# Editing a helical minibinder against a restriction enzyme domain

The target was a Parcubacteria protein containing the N-terminal domain of a type I restriction enzyme R protein.

Target sequence: MRKNDFGHELIKGKIAEIIFELMFRESGKFSVFRFGYEYTEEYLAQHRLKTKFPQVINNISDSPDFLLITEDKSQVYLVEVKYSSRLFKQDMVKIADKLNKRWEPAYLFVVSKDGFYFDPANTIINRKGEIKKLSEKWISQGIQNKNFALAKEFLLDHKHQSKPSG

The site spanned strands (including F33, F35, L67 and V76), helical residues (including R48, L49, K52, V56, I60 and W103) and neighboring loops. The binder had 75 residues, with two helices facing this surface.

Starting binder: SKNERLIKQLDKEIDKMFDAERKYYKALAKYLRSKFDGDDDVDDYLDAAENALVNYLQAQIPLPKQAQKLAKHNQ

All structures and binding outcomes here were computed, not measured. Each variant was built from, and compared with, the best design so far, called the baseline.

## K35→Q, N51→S, Y56→F and L57→E

These edits were predicted to impair binding severely. In helix 2, binder L57 had rested against target Y37 and V56; glutamate kept only V56, although F56 now reached Y37. Q35 lost a salt bridge to target E41. Placing charge on a hydrophobic patch may have been costly, but the edits were not tested separately.

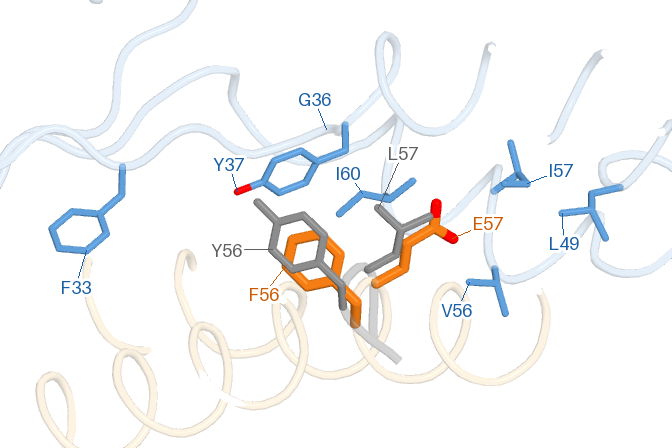
L57→E and Y56→F near target Y37 and V56, with old side chains gray, new ones orange and target residues blue. In every panel, a dashed line is a polar contact in that particular model; the text follows the consensus of the predictions, so the two can differ.

## N51→P and N74→F

The modelled interaction was essentially unchanged, and the baseline stayed. F74 traded a hydrogen bond to the target's S74 backbone for packing against S74 and Q75, perhaps an even exchange. N51 had only grazed the target, though proline would ordinarily strain a helix.

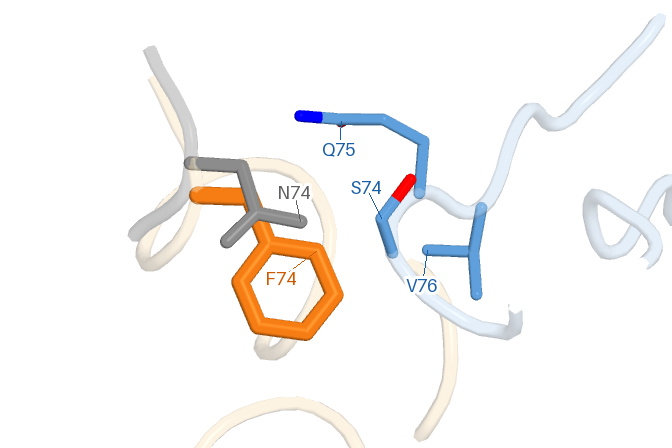
N74→F beside target S74, Q75 and V76.

## D47→E and L70→V

Predicted binding held about level, so neither edit was kept. The smaller V70 still reached target V76. E47 lost aspartate's salt bridges to target R48 and K52, suggesting that these were dispensable here.

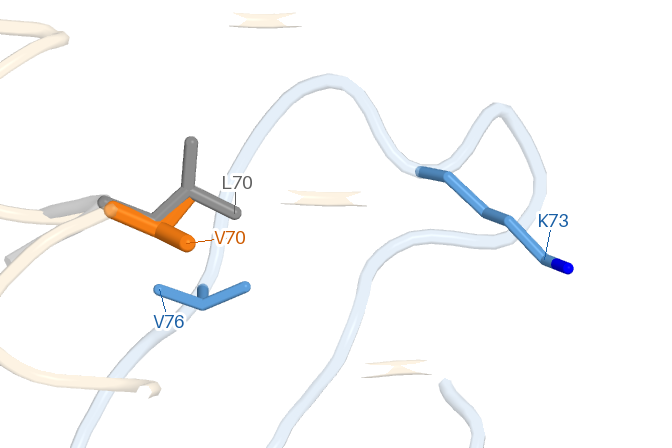
L70→V beside target K73 and V76.

## E50→D and L63→T

This pair was computed to be unfavorable. D50 retained the salt bridges to target R48 and K52 and gained a hydrogen bond to Y43, but its packing shifted from L44 and R48 to L49. The smaller, more polar T63 largely gave up leucine's contact with target F35. Preserving charge was apparently not enough.

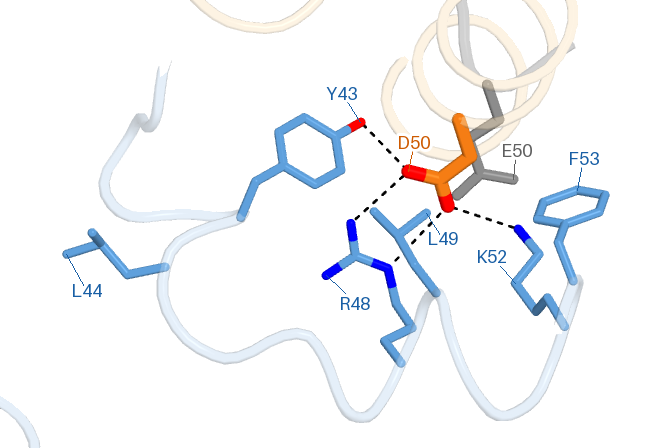
E50→D among target Y43, R48, L49 and K52.

## L28→F, L46→F, Q68→R and A71→Q

The modelled interaction became much weaker, with no reliable placement of the binder. Q68 had hydrogen-bonded to the backbone of target R102 and E104, A71 had sat against P105, and L46 against L44 and R48. All four replacements were larger, so crowding is one possible cause.

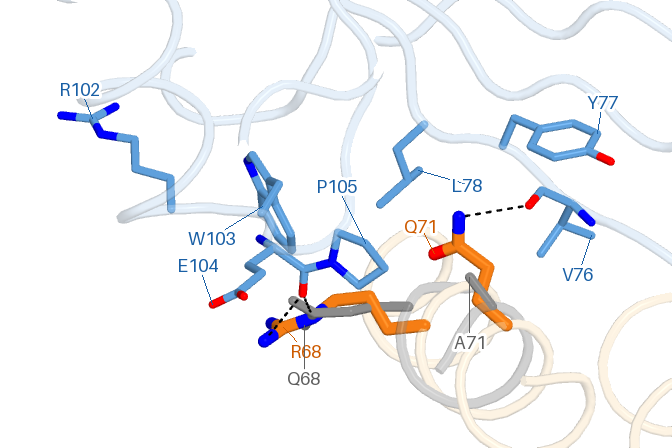
Q68→R and A71→Q near target R102, W103, E104 and P105.

## Q60→K and L63→D

Together these were computed to be strongly unfavorable, and the binder's position became uncertain. Q60 had lain against target F35, G36 and I60 while hydrogen-bonding to the G36 backbone; L63 had also covered F35. Two new charges probably suited this nonpolar surface poorly.

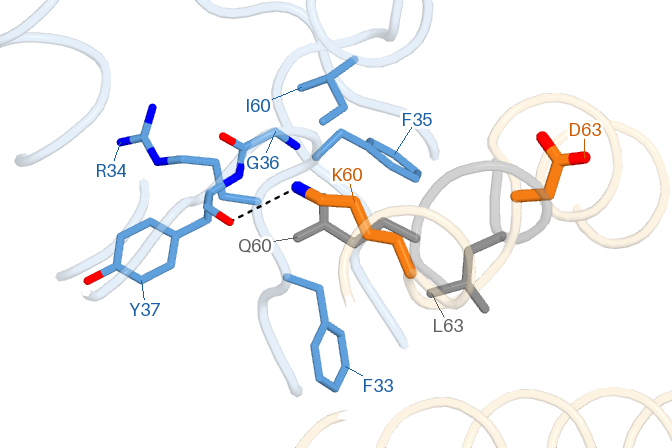
Q60→K and L63→D near target F33, F35 and G36.

## E50→G, L57→I, A67→L and Q75→L

Predicted binding fell sharply, leaving no trustworthy complex. Glycine removed the side chain that paired with target R48 and K52. Isoleucine changed the shape facing Y37 and V56, and leucine added bulk where binder A67 had met target L67 and L78. Any of these could have contributed.

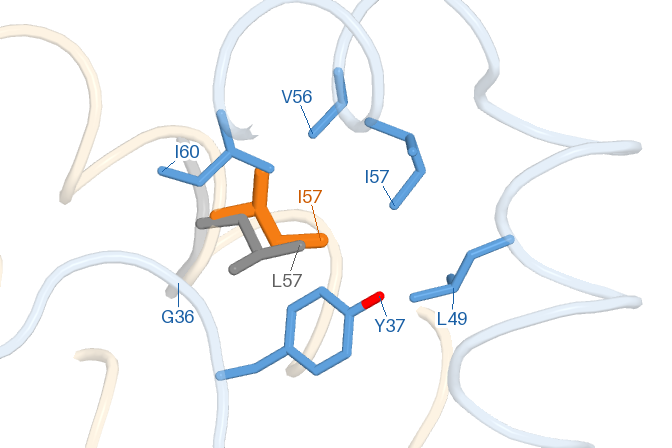
L57→I near target Y37 and V56, with the variant laid onto the earlier design's pose.

## L53→R and L57→K

These edits greatly weakened the modelled interaction, and no dependable arrangement emerged. The two leucines, a helical turn apart, had covered target Y37, L49 and V56. Charged replacements would be expensive to bury there and might also be repelled by nearby target R48 and K52.

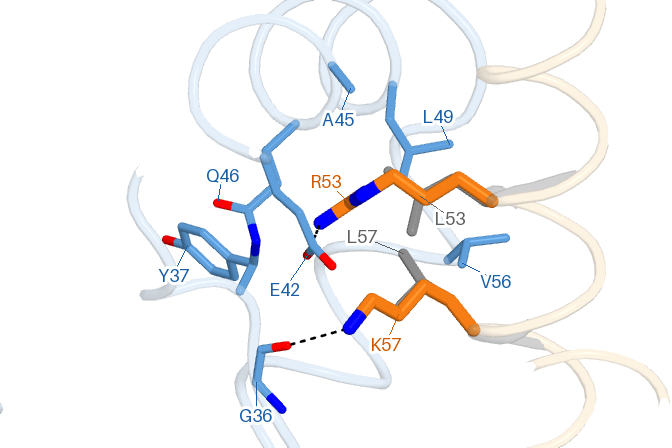
L53→R and L57→K near target Y37, L49 and V56.

## I14→Q, L28→E, L53→F and L57→R

This combination was predicted to impair binding heavily, and the binder could not be placed with confidence. I14 and L28 had only brushed the target. The likelier trouble lay on the target's Y37, L49 and V56 patch, where the binder's leucines gave way to a ring and a charge.

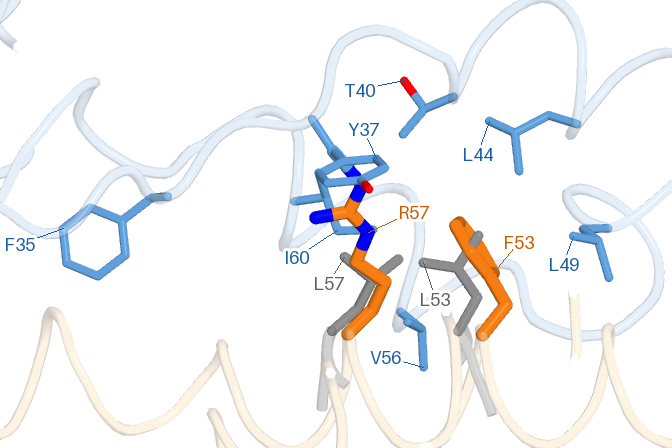
L53→F and L57→R near target Y37, L49 and V56.

## Y25→H, E50→S, K65→D and K72→E

The variant was computed to be highly unfavorable. S50 lost both of glutamate's salt bridges and scarcely reached target L44, R48 and L49. D65 and E72 still met target W103 and P105, respectively, but their reversed charges may have clashed with neighboring E104. Position 25 stayed off the interface.

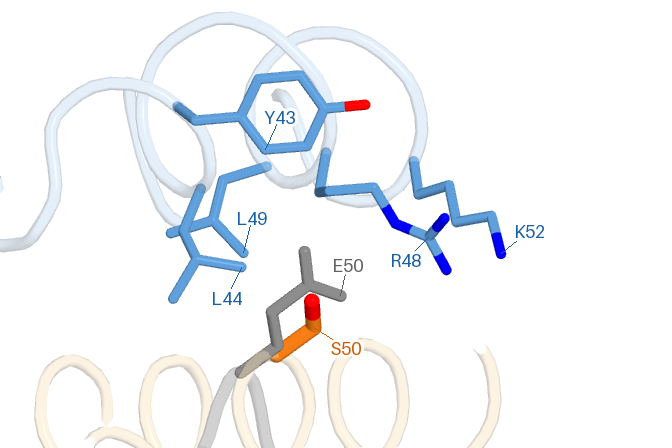
E50→S beside target L44, R48, L49 and K52.

## I7→K and P64→A

The modelled interaction got stronger, and this variant became the baseline. Binder A64 kept proline's contacts with target F35 and W103, though not with target P64. K7 only skimmed the loop where isoleucine had leaned on target K73. Elsewhere, binder V54 gained target V56 and binder I61 gained target I60. Alanine may have let helix 2 settle better, but its effect was not isolated.

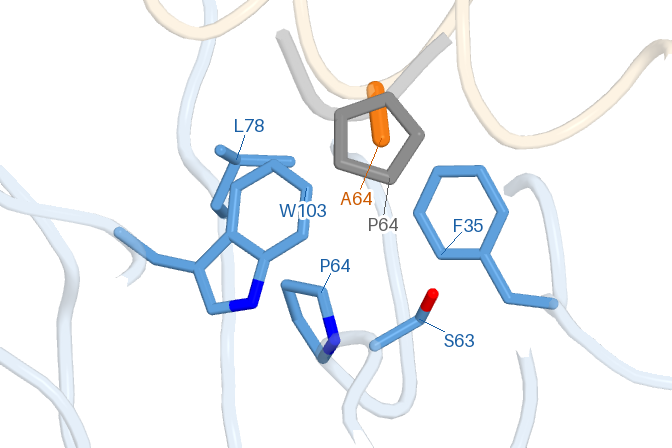
P64→A near target F35, P64 and W103.

## Y31→D and P62→N

This pair was predicted to improve binding, and both edits were carried forward. The contacts do not explain why: Y31 had only grazed target Y43, and neither new residue touched the target consistently. Removing another proline from helix 2 might have helped its geometry.

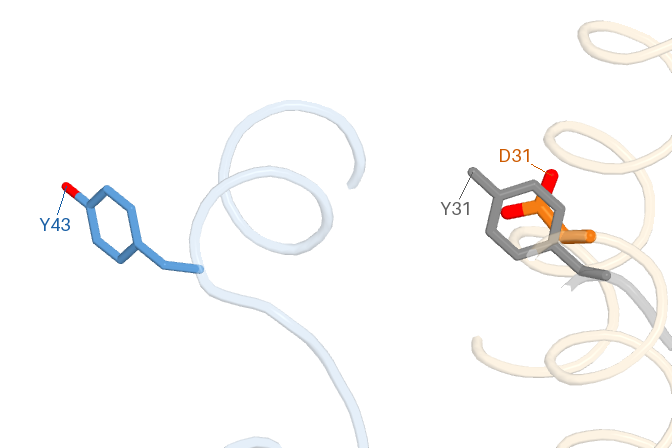
Y31→D near target Y43.

## E50→L, Q58→T, L63→I and K72→R

The modelled interaction weakened. L50 still lay against target R48 but could form no salt bridges. I63 kept target F35 while exchanging L67 for F33, and T58 lost a faint contact with V56. R72 gained a salt bridge and a backbone hydrogen bond with target E104, which apparently did not offset the losses.

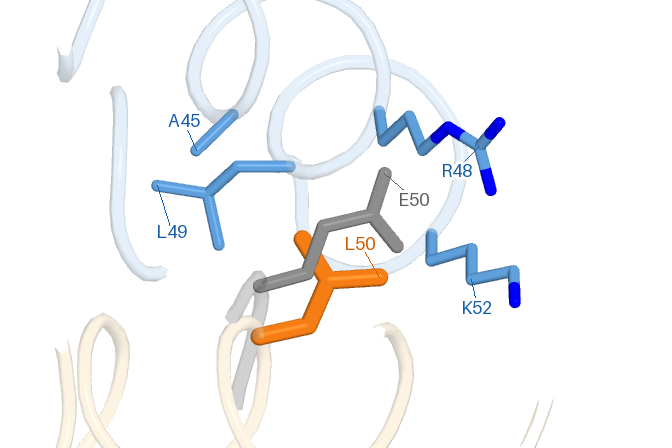
E50→L beside target R48, L49 and K52.

## Y25→M, E50→K, L53→F and L70→E

These were computed to be very unfavorable, with no credible binding geometry. Lysine put positive charge where E50 had paired with target R48 and K52, so repulsion is plausible. Phenylalanine also enlarged the side chain facing target L49, and glutamate replaced the hydrophobic partner of V76.

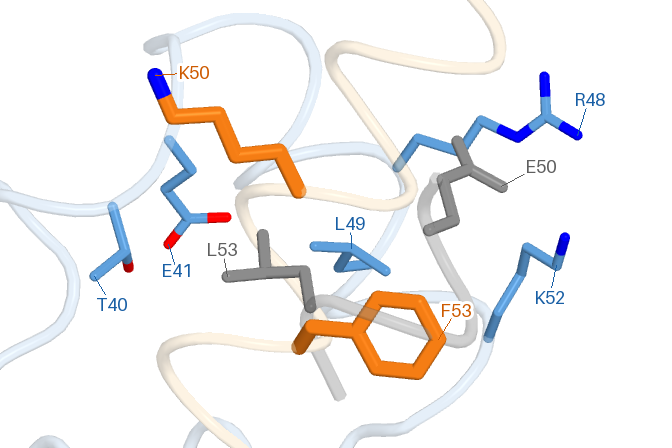
E50→K and L53→F near target R48, L49 and K52, with the variant laid onto the earlier design's pose.

## Y24→Q, V54→L, L63→I and L70→F

Predicted binding was markedly impaired. L54 added target L49 to valine's contacts with F53 and V56, and F70 spread from V76 onto S74 and Q75. However, Q24 lost target T40, I63 lost F35 and nearly lost L67, and binder Q68 lost its hydrogen bond to R102. The added bulk may have nudged helix 2 out of place.

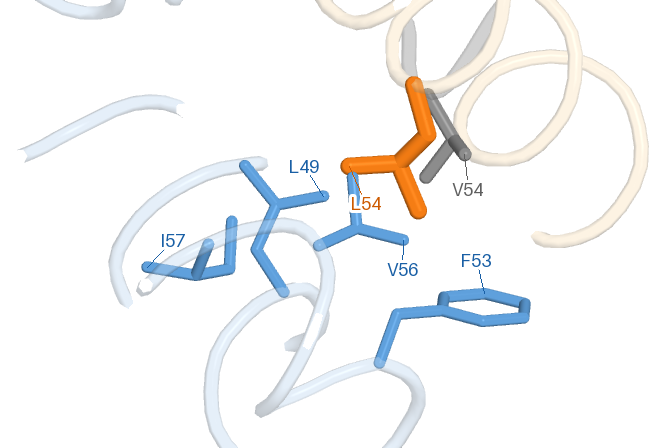
V54→L among target L49, F53 and V56.

## K7→I, D47→E, V54→A and A71→G

The computed effect was roughly neutral, and the baseline was retained. I7 restored packing against target K73, while E47 kept only the K52 salt bridge. A54 held target F53 but lost V56, and G71 loosened from P105. Small gains and losses may have cancelled.

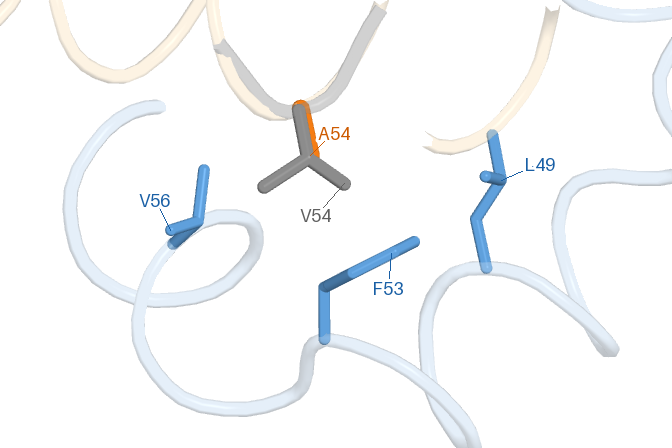
V54→A near target L49, F53 and V56.

## N3→K, K7→I, M17→Y and D31→Y

These helix 1 edits were computed to be favorable and gave a new baseline. K3 reached target S74, I7 again lay against K73, and Y17 replaced methionine against F33. The restored Y31 met target L44, as did binder L28, while binder L10 gained I69. Broader packing along helix 1 probably helped, though no single edit can be credited.

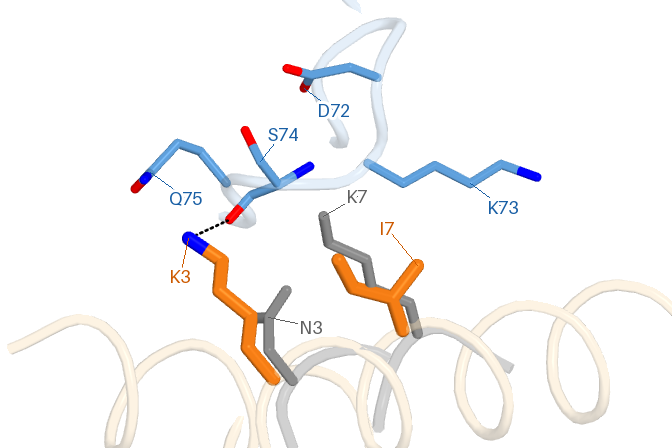
K7→I and N3→K beside target K73 and S74.

## The resulting design

That last variant was the best overall, with a confidently modelled interface and much stronger predicted binding than the start. Positions 7 and 31 had reverted, leaving N3→K, M17→Y, P62→N and P64→A.

Final binder: SKKERLIKQLDKEIDKYFDAERKYYKALAKYLRSKFDGDDDVDDYLDAAENALVNYLQAQINLAKQAQKLAKHNQ

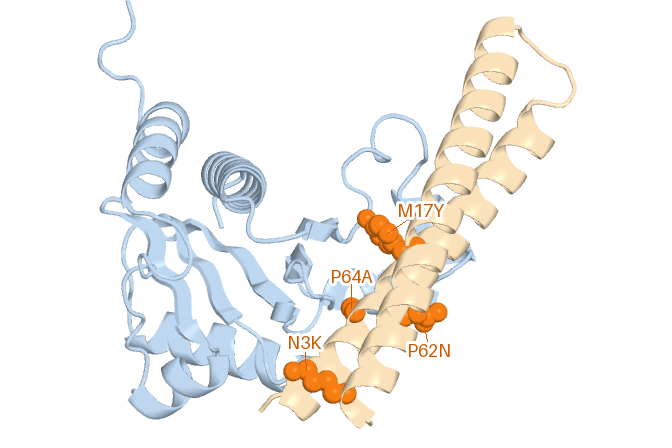
The final complex, with the target pale blue, the binder pale orange and side chains that differ from the start as orange spheres.

## What this target wants from a binder

The predictions favored a hydrophobic stripe along helix 2, with binder L53 and L57 covering target L49, Y37 and V56, and binder L63 near target F33 and L67. They also favored glutamate at binder position 50, facing target R48 and K52. Every variant altering one of these four positions had weaker predicted binding, although each carried other edits too.

The favored design kept glutamines at 60 and 68 to hydrogen-bond with the target backbone, and small alanines at 64, 67 and 71. Helix 1 offered aromatic and aliphatic side chains to target F33, L44 and I69. Smaller side chains at binder positions 54 and 70, and glutamate at 47, appeared tolerable.

The predictions argued against charge on the hydrophobic stripe, loss of the acid at 50, and extra bulk along helix 2's contact face. More tentatively, they favored removing the prolines at 62 and 64.